# Antibody Swaps on a Lysine-Rich Patch of a Spiroplasma Isomerase

One acidic residue, a helical glutamate, stands out in a patch crowded with lysines. The patch belongs to an RpiB/LacA/LacB family sugar-phosphate isomerase from an unclassified Spiroplasma, and the binder is an antibody Fv with a heavy chain (HC) and a light chain (LC). Every structure and every outcome below is computed, not measured, and may be mistaken.

Target sequence: MKIAIGALNVSKEYYEELVKFIEKELKLTVSSKFVDENIVKVNKKINSLLENKFVDLAVMIEPFGIASFMIGSKNKNVICAPACDELTAKMTKRHNNSNLLIIASAITGLEMAKQISKNFLTTPYDGGRHQVRVDMLKSLLEGE

Starting design: VH: EVQLEQSGAELMKPGASVKISCKATGYSITDYYMEWIKQRPGHSLEWIGEISLRRGYIYYNEKVKGKVTFTADASSNTAYMQLSSLTSEDSAVYYCARGDNPLEYWGQGTTLTVSS VL: DIELTQSPATLSVTPGDSVSLSCRASQSIFDDLHWYQQKSHESPRLLIKYTSQLMSGIPSRFSGSGSGTDFTLSINSVETEDFGVYFCQQSLVKPYTFGGGTKLDIK

Predicted starting complex, target first:
């Protein structure tokens, strides 16, 4: 499993602690890491990495999460999860096959973000009946 | 002033192991990733991988998995790359570099020659 | 892995000529493309980071341009100290990769 993690400059210290947790405690490989001041550029990189399957999952860290959600929602290959708690992070992965986690660093405390990331990154997708809904959501972008 | 000083050239026989050192001055190796790069004669640069003591993190390029081992010693401010089971394909110049923004600071290189 | 293809492999010029060296990526790497110069028996030297950001101490005759998959290193009025091999490198995703190099030779 390959992971990308991106952040805005204003969230850099929060990002560094979360990357450390993911690499050190979860022992997961982070194949792409970047911090930039341009939110559109960071999210385009994340979306491109997911779309081209260079990474399986991604995490985006920014103060409020709204712009990243709006950008990711325009890409049919990206299923955004703006999660604020550990249960929501688990369920979005199980039920929606989410591949992009968005963490609002100004709202969510770092210890909660670690738990959110753990649940998102380690919980498998359930598939089955949920795939019907996922396919319908993708069809909205394609005009189906 | 950031500087990376590597150990001297090595002449080795096939099947042996060698350990190349990279001593940092001007910063603490615990604060940054240390990158390792291979360059065979007539070939381009090949990224071998990286180590971070702070993050407890090591990444090896799949092309060198099982060939190389990274270690580091914070007390001597020195990073190490060990190559095992040497073959003629391992004859190259090996560089350490600090992966801060991209590879701005390079060691002087360590020439490894593996021959009969 | 992202492949970087540099062209030409060798470029022979006279001092004073202006040249362009090409680097093409197998997929978009945005602006995460860096240029290095390596002179004989030396370690690589970072010239340009993130496509176009000239490093401190590098002469202004060097410039970088491009985006996505197509990148160019330009040298305006080549000087004798500029001969050597030039490498591009991507840092978008691990494993980081280098181009095959372009050798800049005196004609």
């Amino acid at each position: 499993m390959k992971i990308a993690i991106g952040a805005l400059n204003v969230s850099k210290e929060y990002y560094e602690e979360l990357v450390k947790f993911i690499e050190k405690e979860l022992k997961l490989t982070v194949s792409s890491k970047f911090v930039d001041e341009n939110i559109v550029k960071v999210n385009k990189k994340i979306n491109s990495l997911l779309e081209n399957k260079f990474v399986d999952l991604a995490v985006m860290i920014e103060p409020f999460g709204i712009a990243s959600f709006m950008i990711g929602s325009k890409n049919k290959n990206v299923i955004c999860a703006p999660a604020c708690d550990e249960l929501t992070a688990k369920m979005t992965k199980r039920h929606n096959n989410s591949n992009l986690l968005i963490i609002a660093s100004a709202i969510t405390g770092l210890e909660m973000a670690k738990q959110i990331s753990k649940n998102f990154l380690t919980t498998p997708y359930d598939g089955g009946r949920h795939q019907v809904r996922v396919d319908m959501l993708k069809s909205l972008l394609e005009g189906e | 002033e950031v500087q990376l000083e590597q150990s001297g050239a090595e002449l080795m026989k096939p099947g042996a192991s060698v350990k190349i050192s990279c001593k940092a001055t001007g910063y603490s190796i615990t604060d940054y990733y240390m990158e390792w790069i291979k360059q065979r004669p007539g070939h381009s640069l090949e990224w071998i991988g990286e180590i971070s003591l702070r993050r407890g993190y090591i990444y090896y390029n799949e092309k060198v998995k099982g060939k190389v081992t990274f270690t580091a010693d914070a007390s001597s401010n020195t990073a190490y790359m060990q190559l095992s089971s040497l073959t003629s394909e391992d004859s190259a110049v090996y560089y350490c570099a600090r992966g801060d923004n991209p590879l701005e600071y390079w060691g002087q290189g360590t020439t490894l020659t593996v021959s009969s | 892995d992202i492949e970087l293809t540099q062209s030409p492999a060798t470029l022979s010029v006279t001092p004073g000529d202006s040249v362009s060296l090409s680097c093409r990526a197998s997929q978009s790497i945005f602006d995460d493309l860096h240029w290095y110069q390596q002179k004989s028996h030396e370690s690589p030297r970072l010239l340009i980071k993130y496509t176009s950001q000239l490093m401190s101490g590098i002469p202004s005759r060097f410039s970088g341009s491009g985006s996505g998959t197509d990148f160019t290193l330009s040298i305006n009025s080549v000087e004798t100290e500029d001969f050597g091999v030039y490498f591009c490198q991507q840092s978008l995703v691990k494993p980081y990769t280098f181009g095959g190099g372009t050798k800049l030779d005196i004609k």

Numbering runs sequentially along each chain. The glutamate is the target's E23. Around it lie K20, K24, K27 and K33, with K41, K44 and K45 on another helix and F54 on a loop. Each design below is compared with the incumbent, the best design so far.

## HC R55M with LC D31K

Problem: In the starting design, HC R55 in CDR-H2 becomes methionine and LC D31 in CDR-L1 becomes lysine. What happens when one positive charge goes and another arrives?

Solution: The pair is predicted to be severely damaging, so the incumbent stays. In it, HC R55 packs against the target's V19 but sits near the like-charged K33, while LC D31 forms a salt bridge with K41. The new design settles into no confident arrangement, so its contacts can't be read. A likely reason is that K31 would repel the lysines D31 attracts, though the pair leaves the blame unassigned.

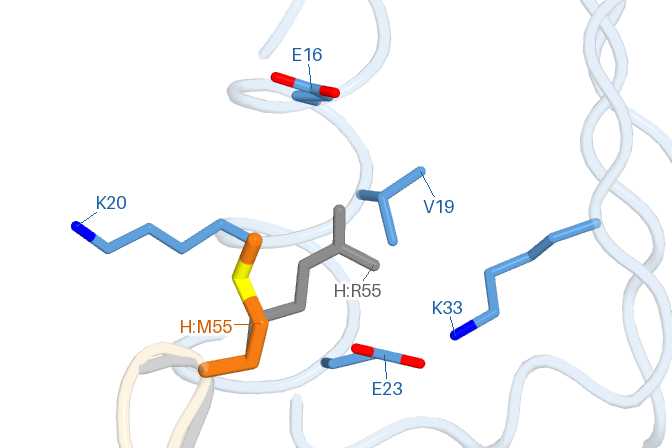
HC R55M laid onto the earlier design's pose, with the old side chain gray, the new one orange and the target's E16, V19, K20, E23 and K33 blue. Here and below, any dashes link polar atoms that lie close in one sampled model; the text follows the consensus of the predictions, so the two can differ.

## HC R55Y with LC K94I

Problem: HC R55 now becomes tyrosine, and LC K94 in CDR-L3 becomes isoleucine. Can the binder give up two positive charges here?

Solution: Yes, the pair is predicted to be tolerated, with no real change, and the incumbent stays. HC Y55 packs on K20 instead of V19, and HC Y57 adds packing on T29. LC I94 keeps both the backbone-to-backbone hydrogen bond with S31 and the packing there. Both original side chains sit near K33, so losing them probably costs little.

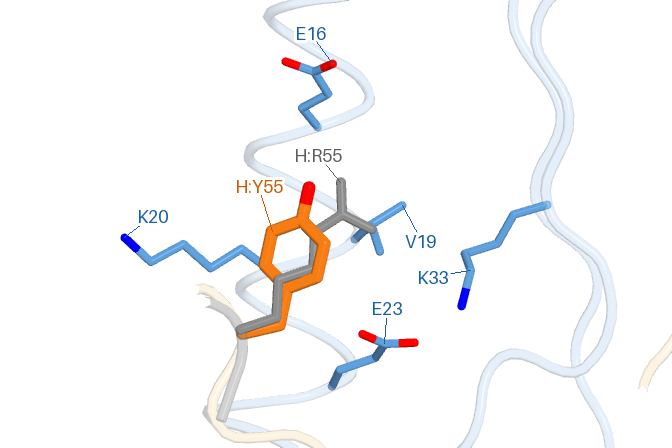
HC R55Y in close-up, with the target's E16, V19, K20, E23 and K33.

## HC Y33F with LC D32Y

Problem: HC Y33 in CDR-H1 loses its hydroxyl by becoming phenylalanine, while LC D32 in CDR-L1 trades its acid for a tyrosine. Does the interface need those polar groups?

Solution: This design is predicted to destabilize the complex badly, and the incumbent is kept. There, HC Y33 hydrogen-bonds to E23 and K33, and LC D32 forms a salt bridge with K45. No confident pose replaces them. F33 can't make the hydroxyl's hydrogen bonds and Y32 carries no negative charge, so either loss could contribute; the design can't separate them.

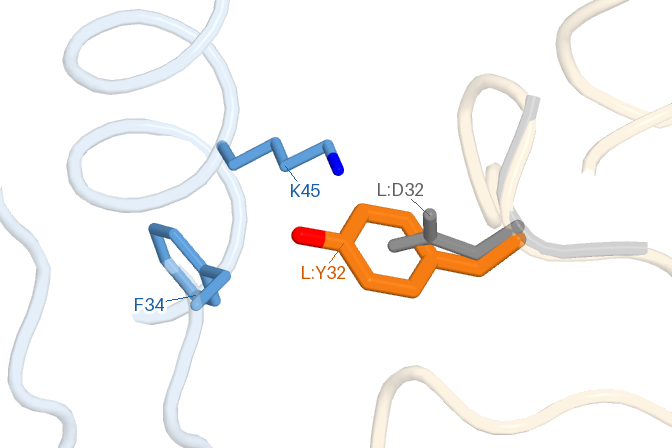
LC D32Y laid onto the earlier design's pose, with the target's F34 and K45.

## HC D100E

Problem: HC D100, in CDR-H3, becomes glutamate. The charge is unchanged and the side chain is one carbon longer. Is that enough to matter?

Solution: It is predicted to be advantageous, and the E100 design becomes the incumbent. D100 has no steady contact with the target, whereas E100 forms a salt bridge with K33. The LC K94 side chain also gains a hydrogen bond to the backbone of V30. The extra length probably lets the acid reach the lysine.

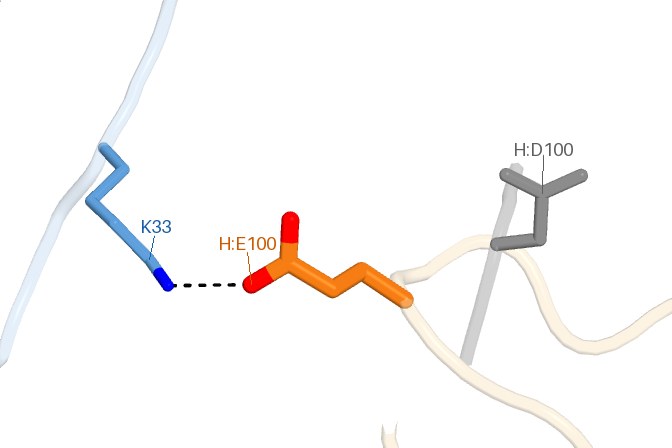
HC D100E in close-up beside the target's K33, with the old binder laid onto the new pose.

## LC S52D

Problem: LC S52, in CDR-L2, becomes aspartate. Does one more negative charge help against a lysine-rich surface?

Solution: No change is predicted; the swap is tolerated and the incumbent stands. Neither S52 nor D52 has a steady target contact. An acid this far from the lysines probably has little to act on.

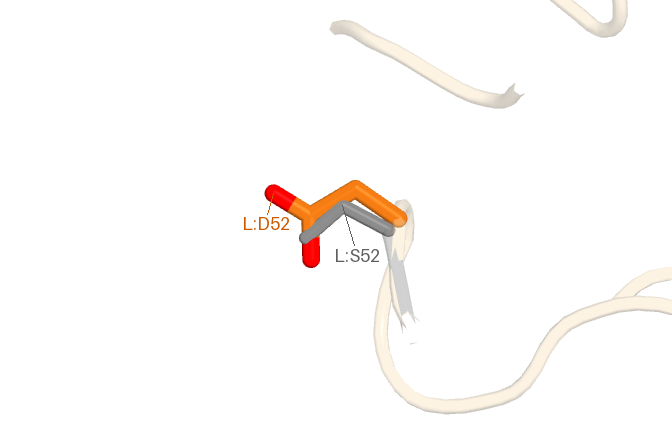
LC S52D in close-up, with no target residue close enough to be drawn.

## HC Y59H with LC F30G

Problem: HC Y59 in CDR-H2 becomes histidine, and LC F30 in CDR-L1 shrinks to glycine. How much do these two aromatic side chains carry?

Solution: Together the swaps are predicted to be severely damaging, so the incumbent remains. In it, Y59 packs on T29, and F30 lies across K44, K45 and S48. The new design has no confident pose. Glycine has no side chain to cover that helix, which may be part of the trouble, but this pair alone can't say which swap matters more.

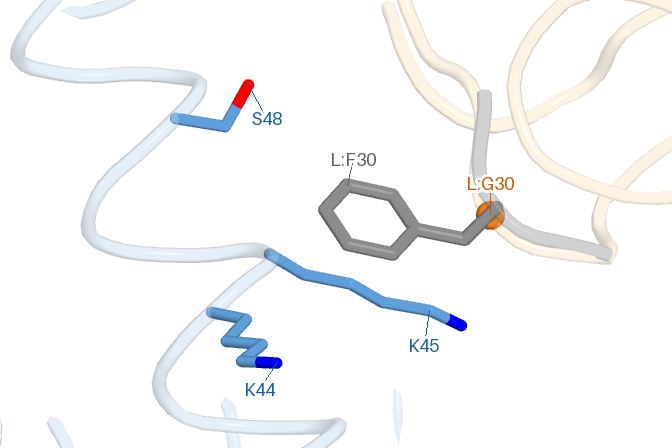
LC F30G laid onto the earlier design's pose, with the target's K44, K45 and S48.

## HC G56E with LC T51V

Problem: HC G56, in CDR-H2, gains a long acidic side chain as glutamate, while LC T51 in CDR-L2 becomes valine. What might each add?

Solution: The pair is predicted to stabilize the complex and becomes the incumbent. G56 makes no steady contact, but E56 packs on K24 and forms a salt bridge with K27. LC position 51 touches nothing steadily before or after. The new contacts therefore point to E56, whose charge and length suit nearby lysines, although the swaps aren't tested apart.

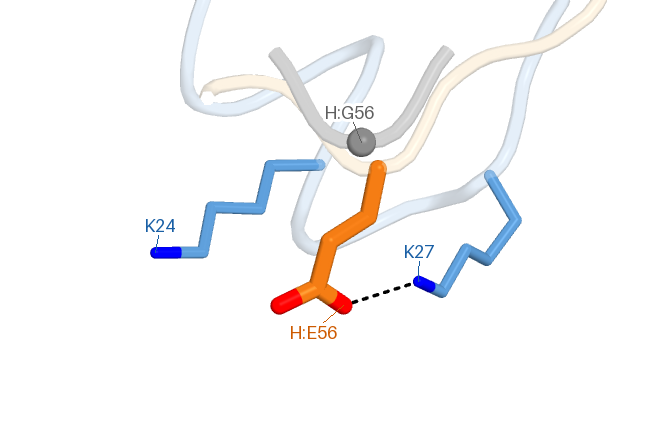
HC G56E in close-up, with the target's K24 and K27.

## LC F30W with LC D32Y

Problem: Two CDR-L1 residues change at once: F30 becomes the larger tryptophan, and D32 becomes tyrosine again, this time with HC Y33 intact. Can more aromatic surface stand in for an acid?

Solution: Not according to the model, which predicts severe damage; the incumbent holds. F30's packing on K44, K45 and S48 and D32's salt bridge with K45 give way to no confident pose. Losing the negative charge beside K45 is a plausible cause, but W30 may also fit poorly.

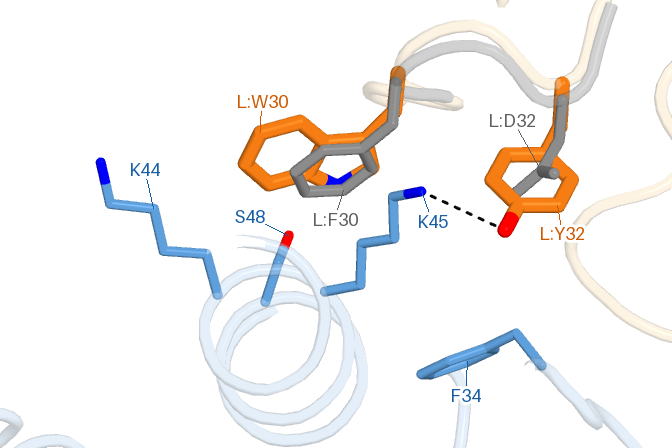
LC F30W and LC D32Y in close-up, with the target's F34, K44, K45 and S48.

## LC F30V

Problem: LC F30 changes alone, to valine, which is still hydrophobic but smaller and not aromatic. Is greasiness sufficient?

Solution: It is not; the single swap is predicted to be severely damaging, and the incumbent is retained. V30 still packs on K44 and K45 but loses S48. A backbone hydrogen bond from LC S28 to S48 and packing of LC L92 on F34 both appear, without rescuing the design. The smaller side chain probably covers too little of the helix.

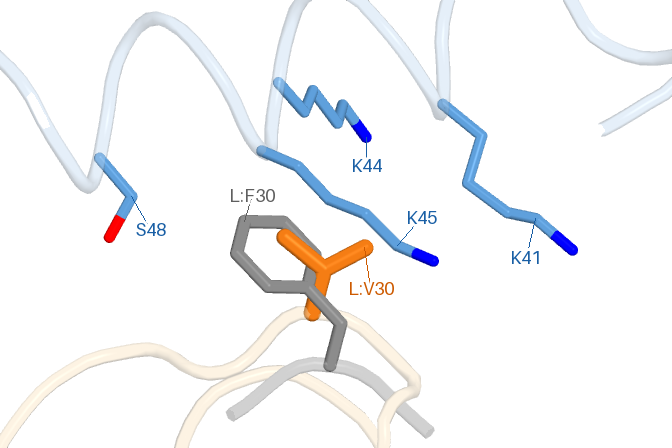
LC F30V in close-up, with the target's K41, K44, K45 and S48.

## HC R54E with HC R55N

Problem: Neighboring arginines in CDR-H2 are replaced, R54 by glutamate and R55 by asparagine. R55 now forms a salt bridge with E23 in the incumbent. Is it worth giving up?

Solution: The exchange is predicted to be advantageous, and this design becomes the incumbent. R54 has only slight contact with K20 and K24, while E54 packs on K20 and forms a salt bridge with it. N55 gives up R55's salt bridge but hydrogen-bonds to E23, packs on K20 and E23, and pairs backbone-to-backbone with K24. Swapping positive charge for negative near lysines likely helps, but the two contributions remain unseparated.

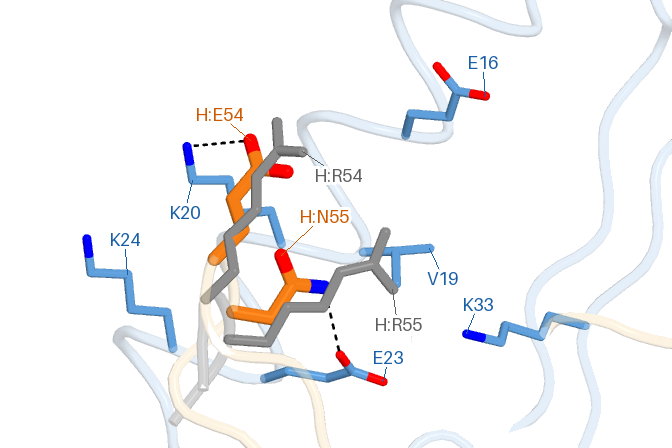
HC R54E and HC R55N in close-up, with the target's E16, V19, K20, E23, K24 and K33.

## HC L53A

Problem: HC L53, also in CDR-H2, is trimmed to alanine. Does its bulk matter?

Solution: Apparently not: the swap is predicted to be tolerated, with no meaningful change, and the incumbent stays. Neither L53 nor A53 has a steady target contact, so there is little for the trimming to remove.

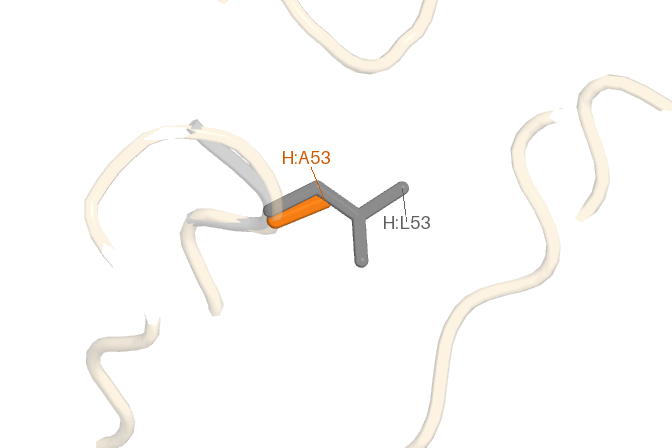
HC L53A in close-up, with no target residue close enough to be drawn.

## LC V93M

Problem: LC V93, in CDR-L3, becomes the longer, more flexible methionine. Does extra reach help a hydrophobic contact?

Solution: The prediction is neutral, so the swap is tolerated but not adopted. V93 packs on S31, S32, L49 and F54; M93 keeps only F54. Elsewhere, HC E56 loses its salt bridge with K27, LC I2 its packing on F54, and LC F30 its packing on K44. The contacts don't explain why so many losses carry no predicted cost.

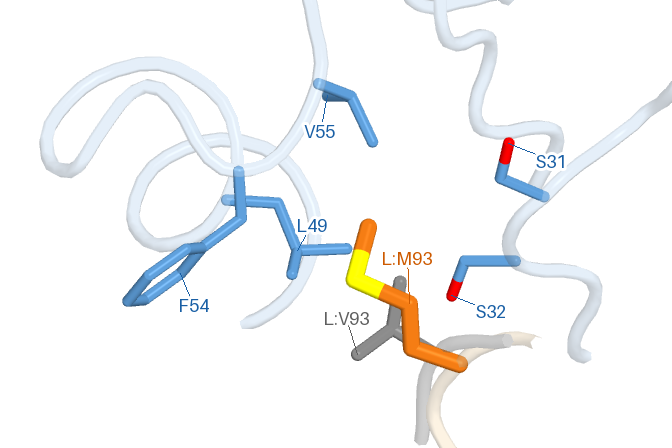
LC V93M in close-up, with the target's S31, S32, L49, F54 and V55.

## HC E56Q

Problem: HC E56 becomes glutamine, nearly the same shape without the charge. Is the acid essential?

Solution: It seems not to be; the swap is predicted to be tolerated, and the incumbent stays. E56 packs on K24 and forms salt bridges with K24 and K27, while Q56 keeps only the packing. Perhaps the side chain's presence over K24 counts for more here than its charge.

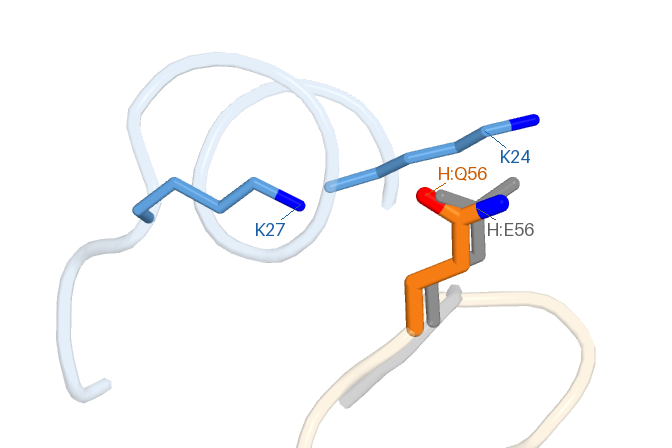
HC E56Q in close-up, with the target's K24 and K27.

## HC Y32H with LC V51A

Problem: HC Y32 in CDR-H1 becomes histidine, and LC V51 in CDR-L2 becomes alanine. Can either position improve the complex?

Solution: No gain or loss is predicted; the pair is tolerated and the incumbent is unchanged. Neither position has a steady target contact before or after. The HC E100 salt bridge with K33 disappears, and the contacts don't show why that leaves the prediction level.

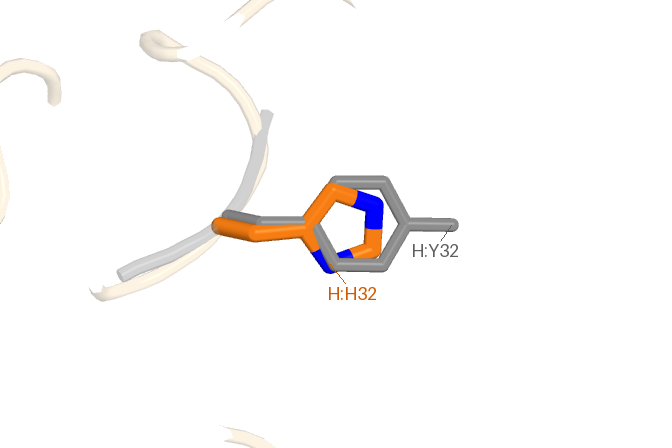
HC Y32H in close-up, with no target residue close enough to be drawn.

## The Final Design

The overall best is the design that adds HC R54E and R55N to the earlier HC D100E, HC G56E and LC T51V. It is predicted to be far better than the start, with a confident modelled interface.

Final design: VH: EVQLEQSGAELMKPGASVKISCKATGYSITDYYMEWIKQRPGHSLEWIGEISLENEYIYYNEKVKGKVTFTADASSNTAYMQLSSLTSEDSAVYYCARGENPLEYWGQGTTLTVSS VL: DIELTQSPATLSVTPGDSVSLSCRASQSIFDDLHWYQQKSHESPRLLIKYVSQLMSGIPSRFSGSGSGTDFTLSINSVETEDFGVYFCQQSLVKPYTFGGGTKLDIK

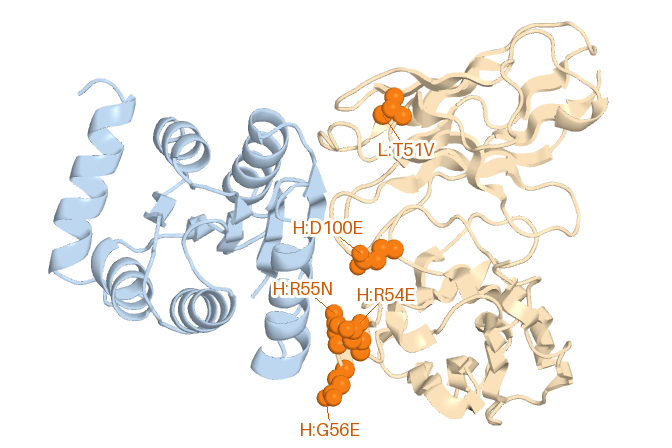
The whole final complex, with the target pale blue, the binder pale orange and the side chains that differ from the start shown as orange spheres.

## What This Target Wants from a Binder

The predictions favor acids placed within reach of the lysines. HC position 100 gives the clearest case, since glutamate alone outperforms aspartate there. HC E54 opposite K20 fits the same pattern, though it arrives together with N55. At HC 56, a long polar side chain over K24 looks useful, and its charge appears optional. HC 55 accepts tyrosine in one pair and asparagine in a better one, so arginine isn't required.

On the light chain, F30 is the firmest requirement: valine alone is severely damaging, and glycine and tryptophan fail in pairs. Acids at LC 31 and 32 are best kept facing K41 and K45, although their replacements are only tested alongside other swaps. With the same doubt, HC Y33 is worth keeping for its hydrogen bonds to E23 and K33, and HC Y59 for its packing on T29. LC 93 should stay hydrophobic, with valine and methionine predicted equivalent.

What to avoid is adding positive charge beside the lysines, shrinking F30, or expecting much from positions that don't touch the target.